Tuning a nanobody against an archaeal FeoA-like protein

The starting design is a nanobody that lays its CDR3 loop along a strand of the target and against the neighbouring helices, while its framework covers an adjoining patch. The target is a ferrous iron transporter FeoA-like domain-containing protein from a Micrarchaeota archaeon.

Target sequence: MAKVSLRALNERESGIVVKIDAEPQLRRHLTEMGFDPGSIITVINKGMAGLMVVQIKGCCRVAVSREMAGQIYVDKLEEEFRPGPCGHRRGRRGMGRRHRWW

Starting nanobody: QVQLVESGGGSVQAGGSLRLSCAASGYTDSIRFMAWFRQAPGKGDERVAVIDVSTGSTNYADSVKGRFTISQDNAKNTVYLQMNSLKPEDTALYYCASFESGYYGVFGVNWGQGTQVTVSS

Predicted structure:
């Protein structure tokens, strides 16, 4: 299966992280934010002025620059997901977002 | 950490207006952008409007240009979305998001719970 960069994914497309092709310090930071290999990443929005908003592992959201997204490689999944803002409508399945800064 | 609380949603008839508010609290000093998104049934998350809180620069989705206006309080802890000339297709859950400046072009993103806007014909 051909690997693609996260930058190449369109909105509602997902991929499984394979590798991060970046400097060691940056790679550690991205891993701590949830871009570790095996994580499922879904593109939420690409309309933020050079940023991509993505959802990681089904609940955490971060924004990355288009340049940075080009350094994260994924195995693209064939089906689109509808990740939504953590839960349904107002009822947010009894849960908020996971915060990674703890 | 930043907490966001939206308010101002409701039901209106087509042609009406609503004003949404998003109050930010917590560690707000690092917020670079505030944005409004909406999610309609069967559609993805659309970025409706964004403001750079340091410069005041704004950007809008084509579908709302000329009808919606994002603005901020001078204290920069609250942003608003003035929605005029509302159409049924504007019906959605509206939620705000804050984008905290991070290292290496990565932003932490916080989301509010959202406020429902329903526009009837």
């Amino acid at each position: 299966m051909a690997k693609v960069s996260l930058r190449a994914l369109n909105e509602r497309e997902s991929g499984i992280v394979v590798k991060i092709d970046a400097e060691p310090q940056l790679r550690r930071h991205l891993t701590e934010m949830g871009f570790d290999p095996g994580s499922i990443i879904t593109v939420i929005n690409k309309g933020m002025a050079g940023l991509m908003v993505v959802q990681i592992k089904g609940c955490c959201r971060v924004a990355v620059s288009r340049e940075m997204a080009g350094q994260i490689y994924v195995d693209k999944l064939e089906e689109e997901f509808r990740p939504g803002p953590c839960g349904h409508r107002r009822g947010r399945r009894g849960m908020g977002r996971r915060h990674r800064w703890w | 950490q930043v907490q966001l609380v939206e308010s101002g949603g409701g039901s209106v008839q087509a042609g009406g207006s609503l004003r949404l508010s998003c109050a930010a609290s917590g560690y707000t000093d690092s917020i670079r952008f505030m944005a409004w998104f909406r999610q309609a049934p069967g559609k993805g998350d659309e970025r409706v409007a964004v403001i750079d809180v340091s410069t005041g620069s704004t950007n809008y989705a084509d579908s709302v240009k000329g009808r919606f206006t994002i603005s901020q309080d001078n204290a920069k802890n609250t942003v608003y979305l003035q929605m005029n000339s509302l159409k049924p297709e504007d019906t959605a859950l509206y939620y705000c998001a804050s984008f905290e400046s991070g290292y290496y072009g990565v932003f932490g993103v916080n989301w509010g719970q959202g406020t429902q806007v329903t526009v009837s014909s």

Numbering runs sequentially along each chain, not by an antibody scheme. In CDR3, Gly105 and Phe107 form backbone hydrogen bonds with target Ser65 and Ala63. Several binder side chains gather around target Met48, and framework Asp45 forms a salt bridge with target Arg61.

All structures and binding outcomes here are computer predictions, not measurements. Each candidate makes one change to the running best and is compared with it.

What does Phe99→Asn do in the binder's CDR3?

Result: The change is predicted to be deleterious and is dropped. Phe99 rests against target Met48, Val53 and Ala63, whereas the asparagine variant cannot be placed reliably. A small polar amide is probably a poor substitute for a ring on this nonpolar patch.

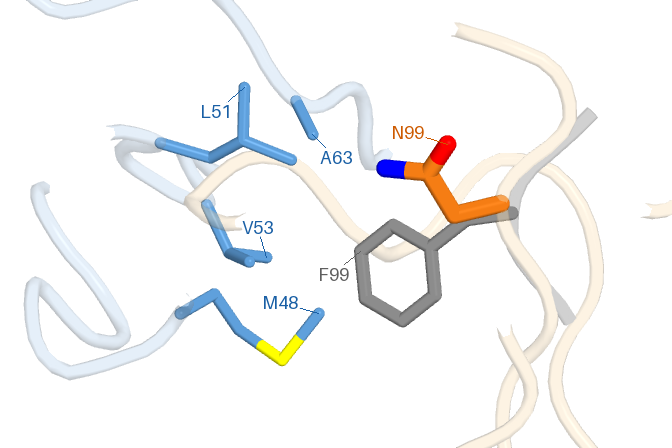
Phe99→Asn laid onto the earlier pose, with the old side chain gray, the new one orange, and target Met48, Leu51, Val53 and Ala63 blue. The close-ups each come from a single predicted structure, whose polar contacts are dashed; the text counts only contacts that most of the models share.

How does Gly102→Val fare, further along CDR3?

Result: It is strongly favored by the calculation and joins the running best. Glycine has no consistent contact, while valine meets Met33 on a target helix. The pose also shifts, and binder Tyr103 replaces Tyr104 against target Leu26. Covering the hydrophobic methionine is a plausible source of the gain, though the repositioning may contribute.

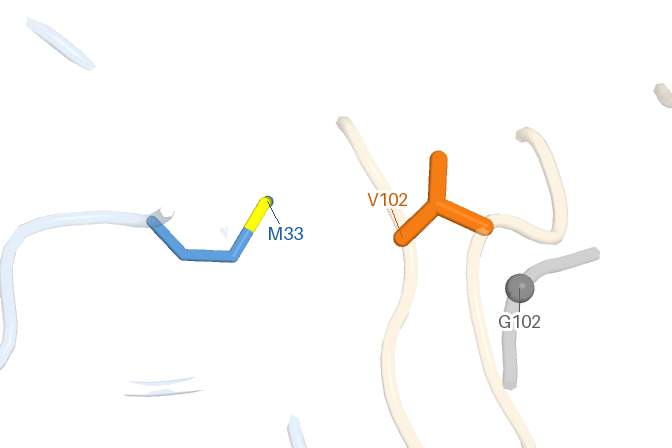
Gly102→Val beside target Met33.

What about Val109→Leu, near the end of CDR3?

Result: This candidate is strongly disfavored, so valine stays. Val109 lies against target Arg61, Val62 and Ala63, with a backbone hydrogen bond to Arg61. Leucine keeps those neighbours and adds Val53, and binder Phe99 gains target Leu51, but the hydrogen bond disappears. The longer side chain may push the backbones apart.

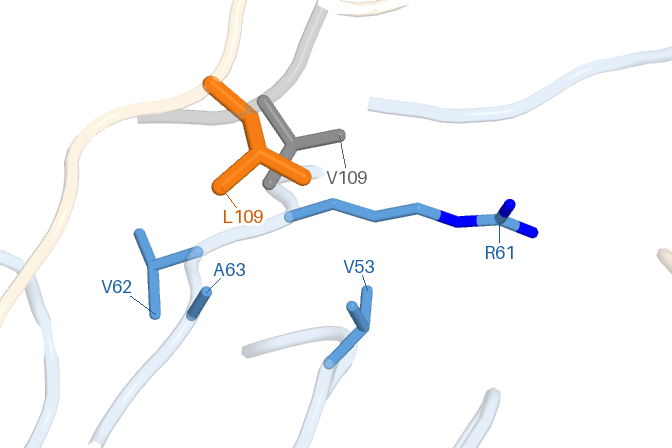
Val109→Leu with target Val53, Arg61, Val62 and Ala63.

What happens with Gly105→Arg, in the middle of CDR3?

Result: The change is predicted to be neutral, and glycine remains. Arginine preserves the backbone bond to target Ser65, leans on Ser65 and Met68, and forms a salt bridge with Glu67. The cost of taking charges out of water and restraining a flexible side chain may cancel those additions.

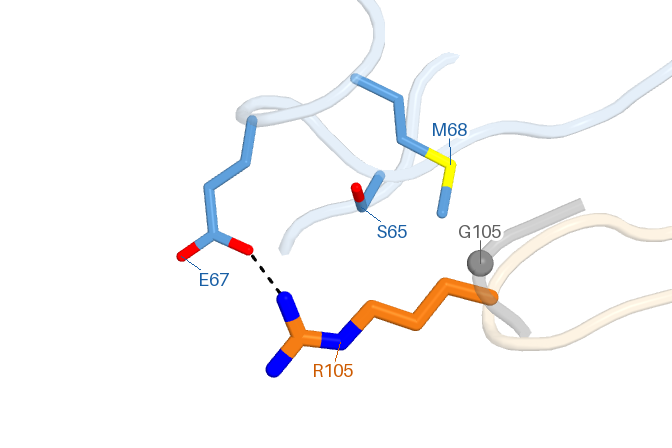
Gly105→Arg with target Ser65, Glu67 and Met68.

How does CDR3 respond to Phe107→Val?

Result: The calculation strongly disfavors it, and Phe107 is retained. The ring covers target Leu51 and Ala63 while its backbone bonds to Ala63. With valine, no dependable pose emerges, so one can only infer that the short side chain leaves this strand surface poorly covered.

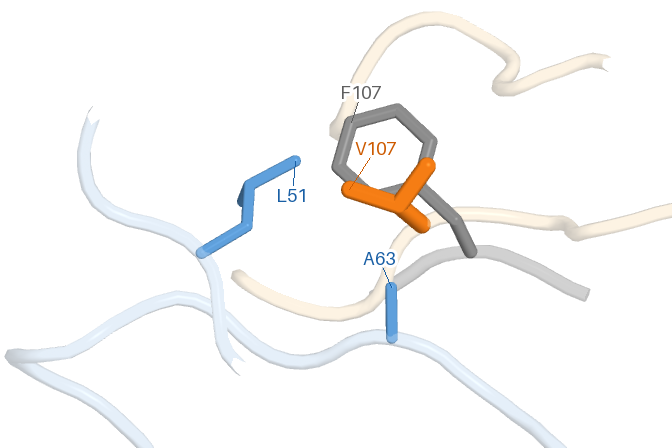
Phe107→Val with target Leu51 and Ala63.

Over in CDR2, what is the effect of Val50→Thr?

Result: It comes out neutral in the prediction and is not carried forward. The pose shifts, but threonine touches Met48 in a target loop just as valine does. The two have similar shapes, which may be enough for this contact.

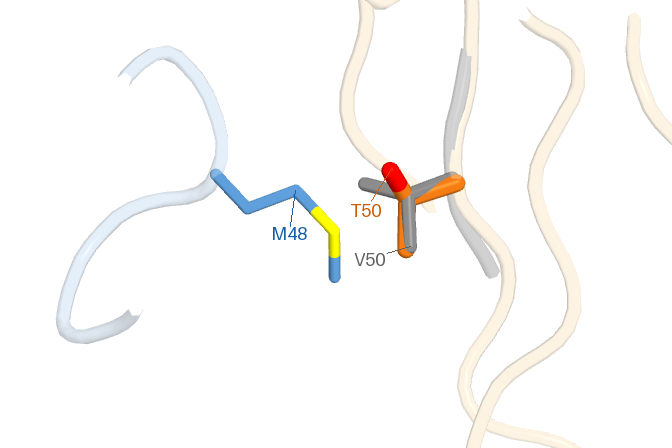
Val50→Thr beside target Met48.

Back in CDR3, what comes of Tyr104→Pro?

Result: The change is predicted to be beneficial, and this candidate becomes the running best. Both tyrosine and proline only graze target Met68, so the contacts do not explain the gain. Proline restricts the backbone and might help hold the loop in a suitable shape.

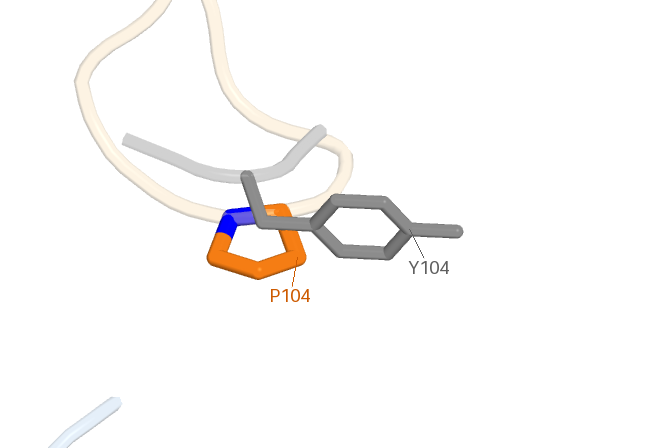
Tyr104→Pro, with no target residue near enough to be drawn.

What does Phe107→Leu do at the target's strand surface?

Result: It is disfavored by the calculation and set aside. Leucine keeps both the backbone bond and the side-chain contact with target Ala63, but loses Leu51. Hydrophobic character alone seems insufficient without the ring's reach.

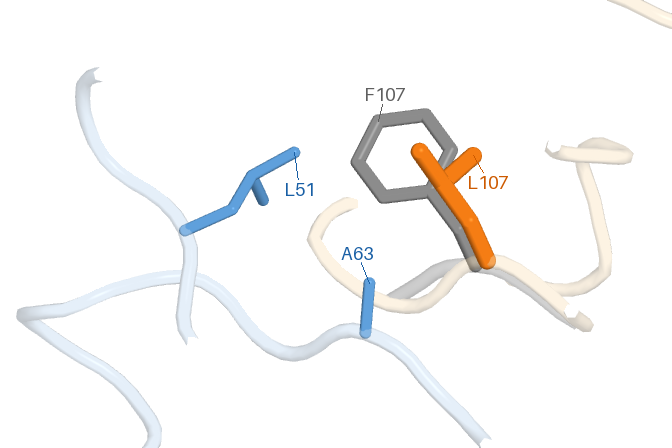
Phe107→Leu with target Leu51 and Ala63.

Next door in CDR3, how does Val106→Leu fare?

Result: The calculation favors it, and Leu106 enters the running best. Valine at this stage touches target Leu30, Val64 and Met68. Leucine gives up Val64, keeps the others and reaches His29 and Met33. Its extra length probably fits the largely nonpolar space beside the target's helices more snugly.

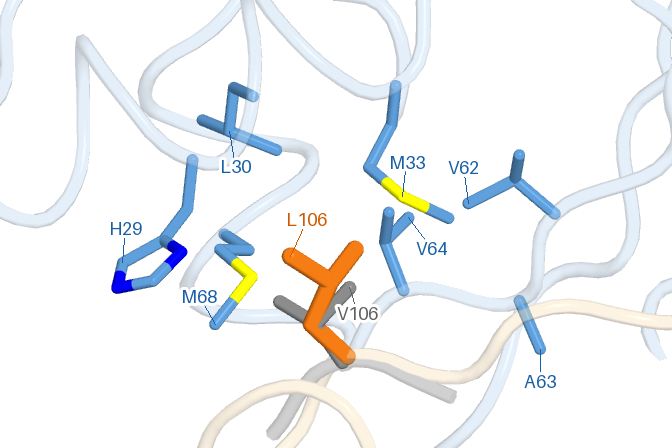
Val106→Leu among target His29, Leu30, Met33, Val62, Ala63, Val64 and Met68.

What follows from Leu106→Trp at the same site?

Result: The change is predicted to be strongly deleterious, so leucine stays. Tryptophan adds target Phe35, Val62 and Val64 but loses His29, and binder Tyr103 parts from target Gln25. Despite touching more of the target, the bulky ring may disturb how the loop sits on the helix.

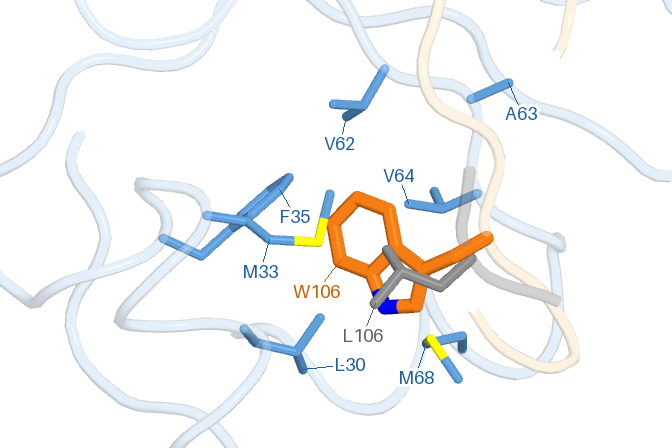
Leu106→Trp among target Leu30, Met33, Phe35, Val62, Ala63, Val64 and Met68.

What about Ser54→Arg in CDR2?

Result: The predicted effect is neutral, and serine is kept. Neither residue makes lasting contact with the target, so the added charge presumably has nothing to act on.

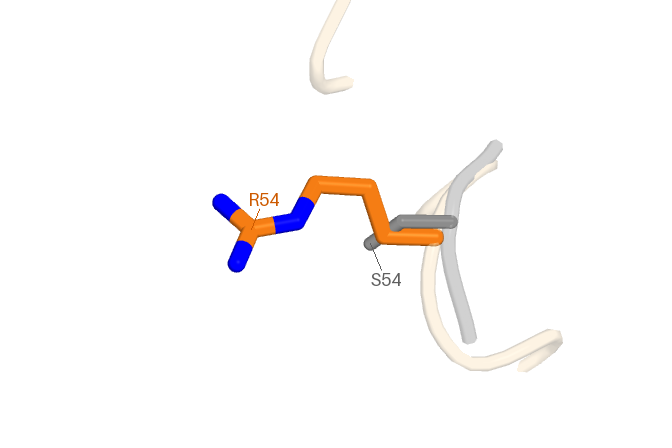
Ser54→Arg, with no target residue near enough to be drawn.

How does Val109→Ala affect the end of CDR3?

Result: The calculation has no real preference, and valine remains. Alanine loses target Val62 and Ala63 but keeps its contact and backbone bond with Arg61. Elsewhere, binder Phe33 gains target Met48 and Ala49, and binder Phe37 gains Met48, which may compensate. Set beside the leucine candidate, this suggests that the backbone bond matters more here than side-chain coverage.

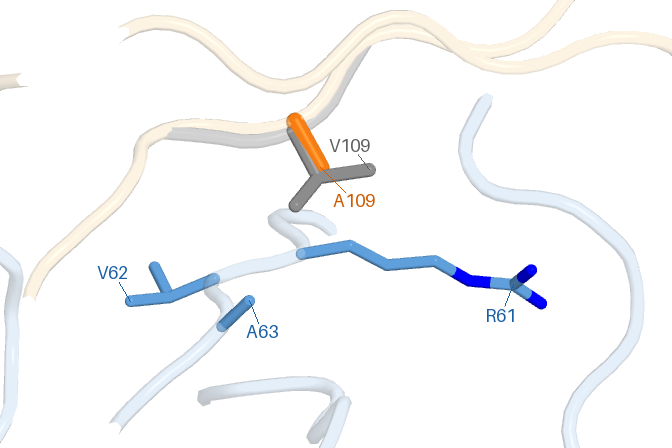
Val109→Ala with target Arg61, Val62 and Ala63.

What is the effect of Phe107→Met in CDR3?

Result: It is predicted to be deleterious, leaving the running best unchanged. The backbone bond to target Ala63 survives, but the side chain no longer sits against Leu51 or Ala63. As with valine and leucine, the likely shortfall is the lack of a broad, flat ring.

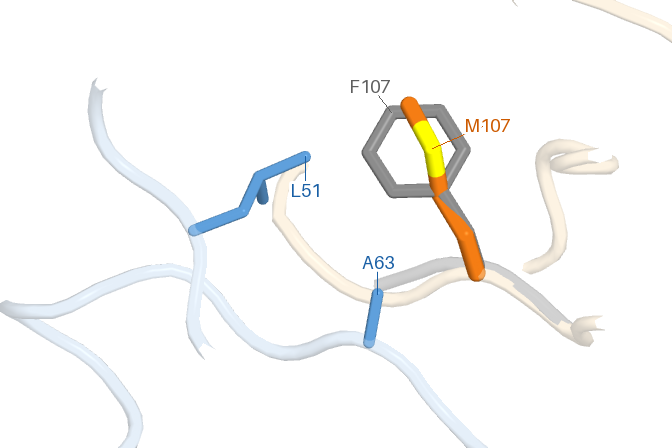
Phe107→Met with target Leu51 and Ala63.

What happens beside the target's helices with Leu106→Asn?

Result: This candidate is strongly disfavored and discarded. Asparagine hydrogen bonds to target His29 and the backbone of Ala63, and still touches Met33 and Met68. However, it loses Leu30, and binder Tyr103 loses target Gln25. The new bonds probably do not repay the cost of burying an amide among nonpolar side chains.

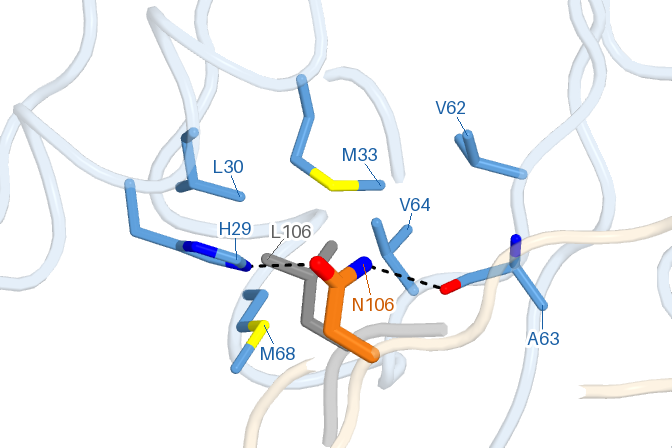
Leu106→Asn among target His29, Leu30, Met33, Val62, Ala63, Val64 and Met68.

How does Leu106→Phe compare?

Result: The calculation disfavors it, and leucine is retained. Like tryptophan, phenylalanine trades target His29 for Phe35, Val62 and Val64. The pose shifts, and binder Tyr103 again leaves target Gln25. An aromatic ring appears too bulky here, with the smaller ring costing less.

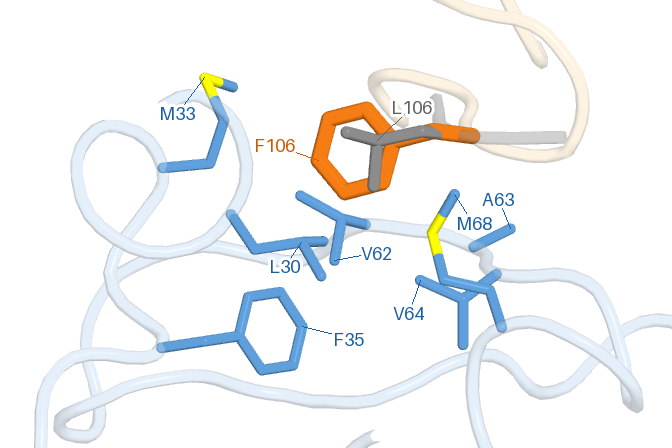
Leu106→Phe among target Leu30, Met33, Phe35, Val62, Ala63, Val64 and Met68.

What does Tyr103→Phe do where CDR3 meets the helix?

Result: The change is predicted to be neutral, so tyrosine stays. Either ring lies against target Gln25, Leu26 and His29, suggesting that the hydroxyl contributes little.

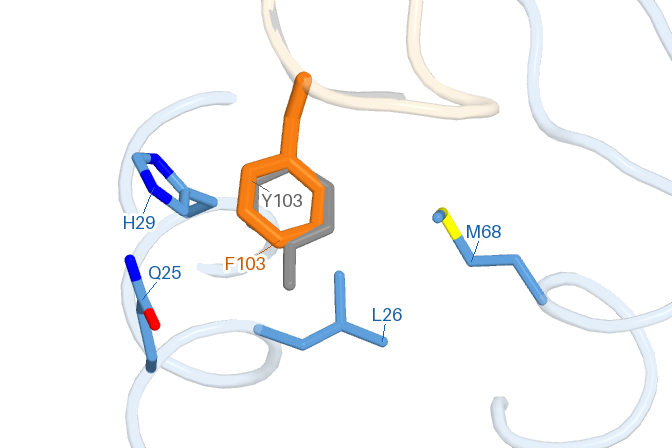
Tyr103→Phe with target Gln25, Leu26, His29 and Met68.

The best design overall carries Gly102→Val, Tyr104→Pro and Val106→Leu. The calculation strongly favors it over the start, and its interface is predicted with confidence.

Final nanobody: QVQLVESGGGSVQAGGSLRLSCAASGYTDSIRFMAWFRQAPGKGDERVAVIDVSTGSTNYADSVKGRFTISQDNAKNTVYLQMNSLKPEDTALYYCASFESVYPGLFGVNWGQGTQVTVSS

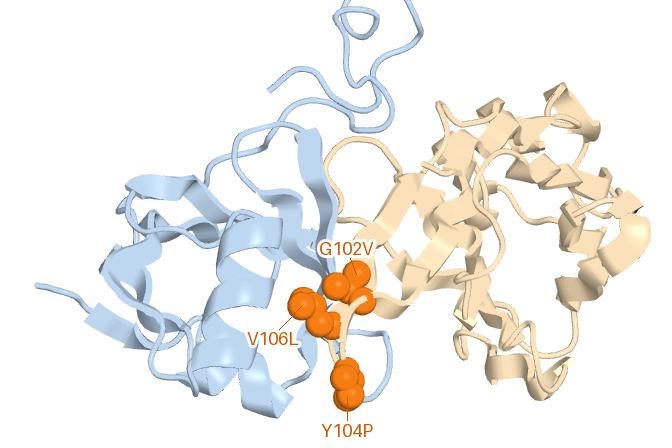
The final complex, with the target pale blue, the binder pale orange and the side chains that differ from the start as orange spheres.

Against this target, the predictions favor a CDR3 that pairs its backbone with the target's strand and fits hydrophobic side chains around it. Binder positions 105, 107 and 109 supply the hydrogen bonds, to target Ser65, Ala63 and Arg61. Phenylalanine is preferred at binder position 107, where valine, leucine and methionine all fall short, and at 99, where only asparagine is tried against it. Position 109 accepts valine or alanine, but leucine is best avoided.

On the helical side, the predictions favor binder Val102 against target Met33, and a medium-sized aliphatic leucine at binder position 106 over the shorter valine, a ring or a polar amide. Tyrosine and phenylalanine serve about equally at 103, and proline is preferred to tyrosine at 104, perhaps for loop shape. Arginine at binder position 54 or 105 brings no computed benefit. Extra contacts alone are a poor guide: the favored design combines well-sized nonpolar side chains with intact backbone pairing.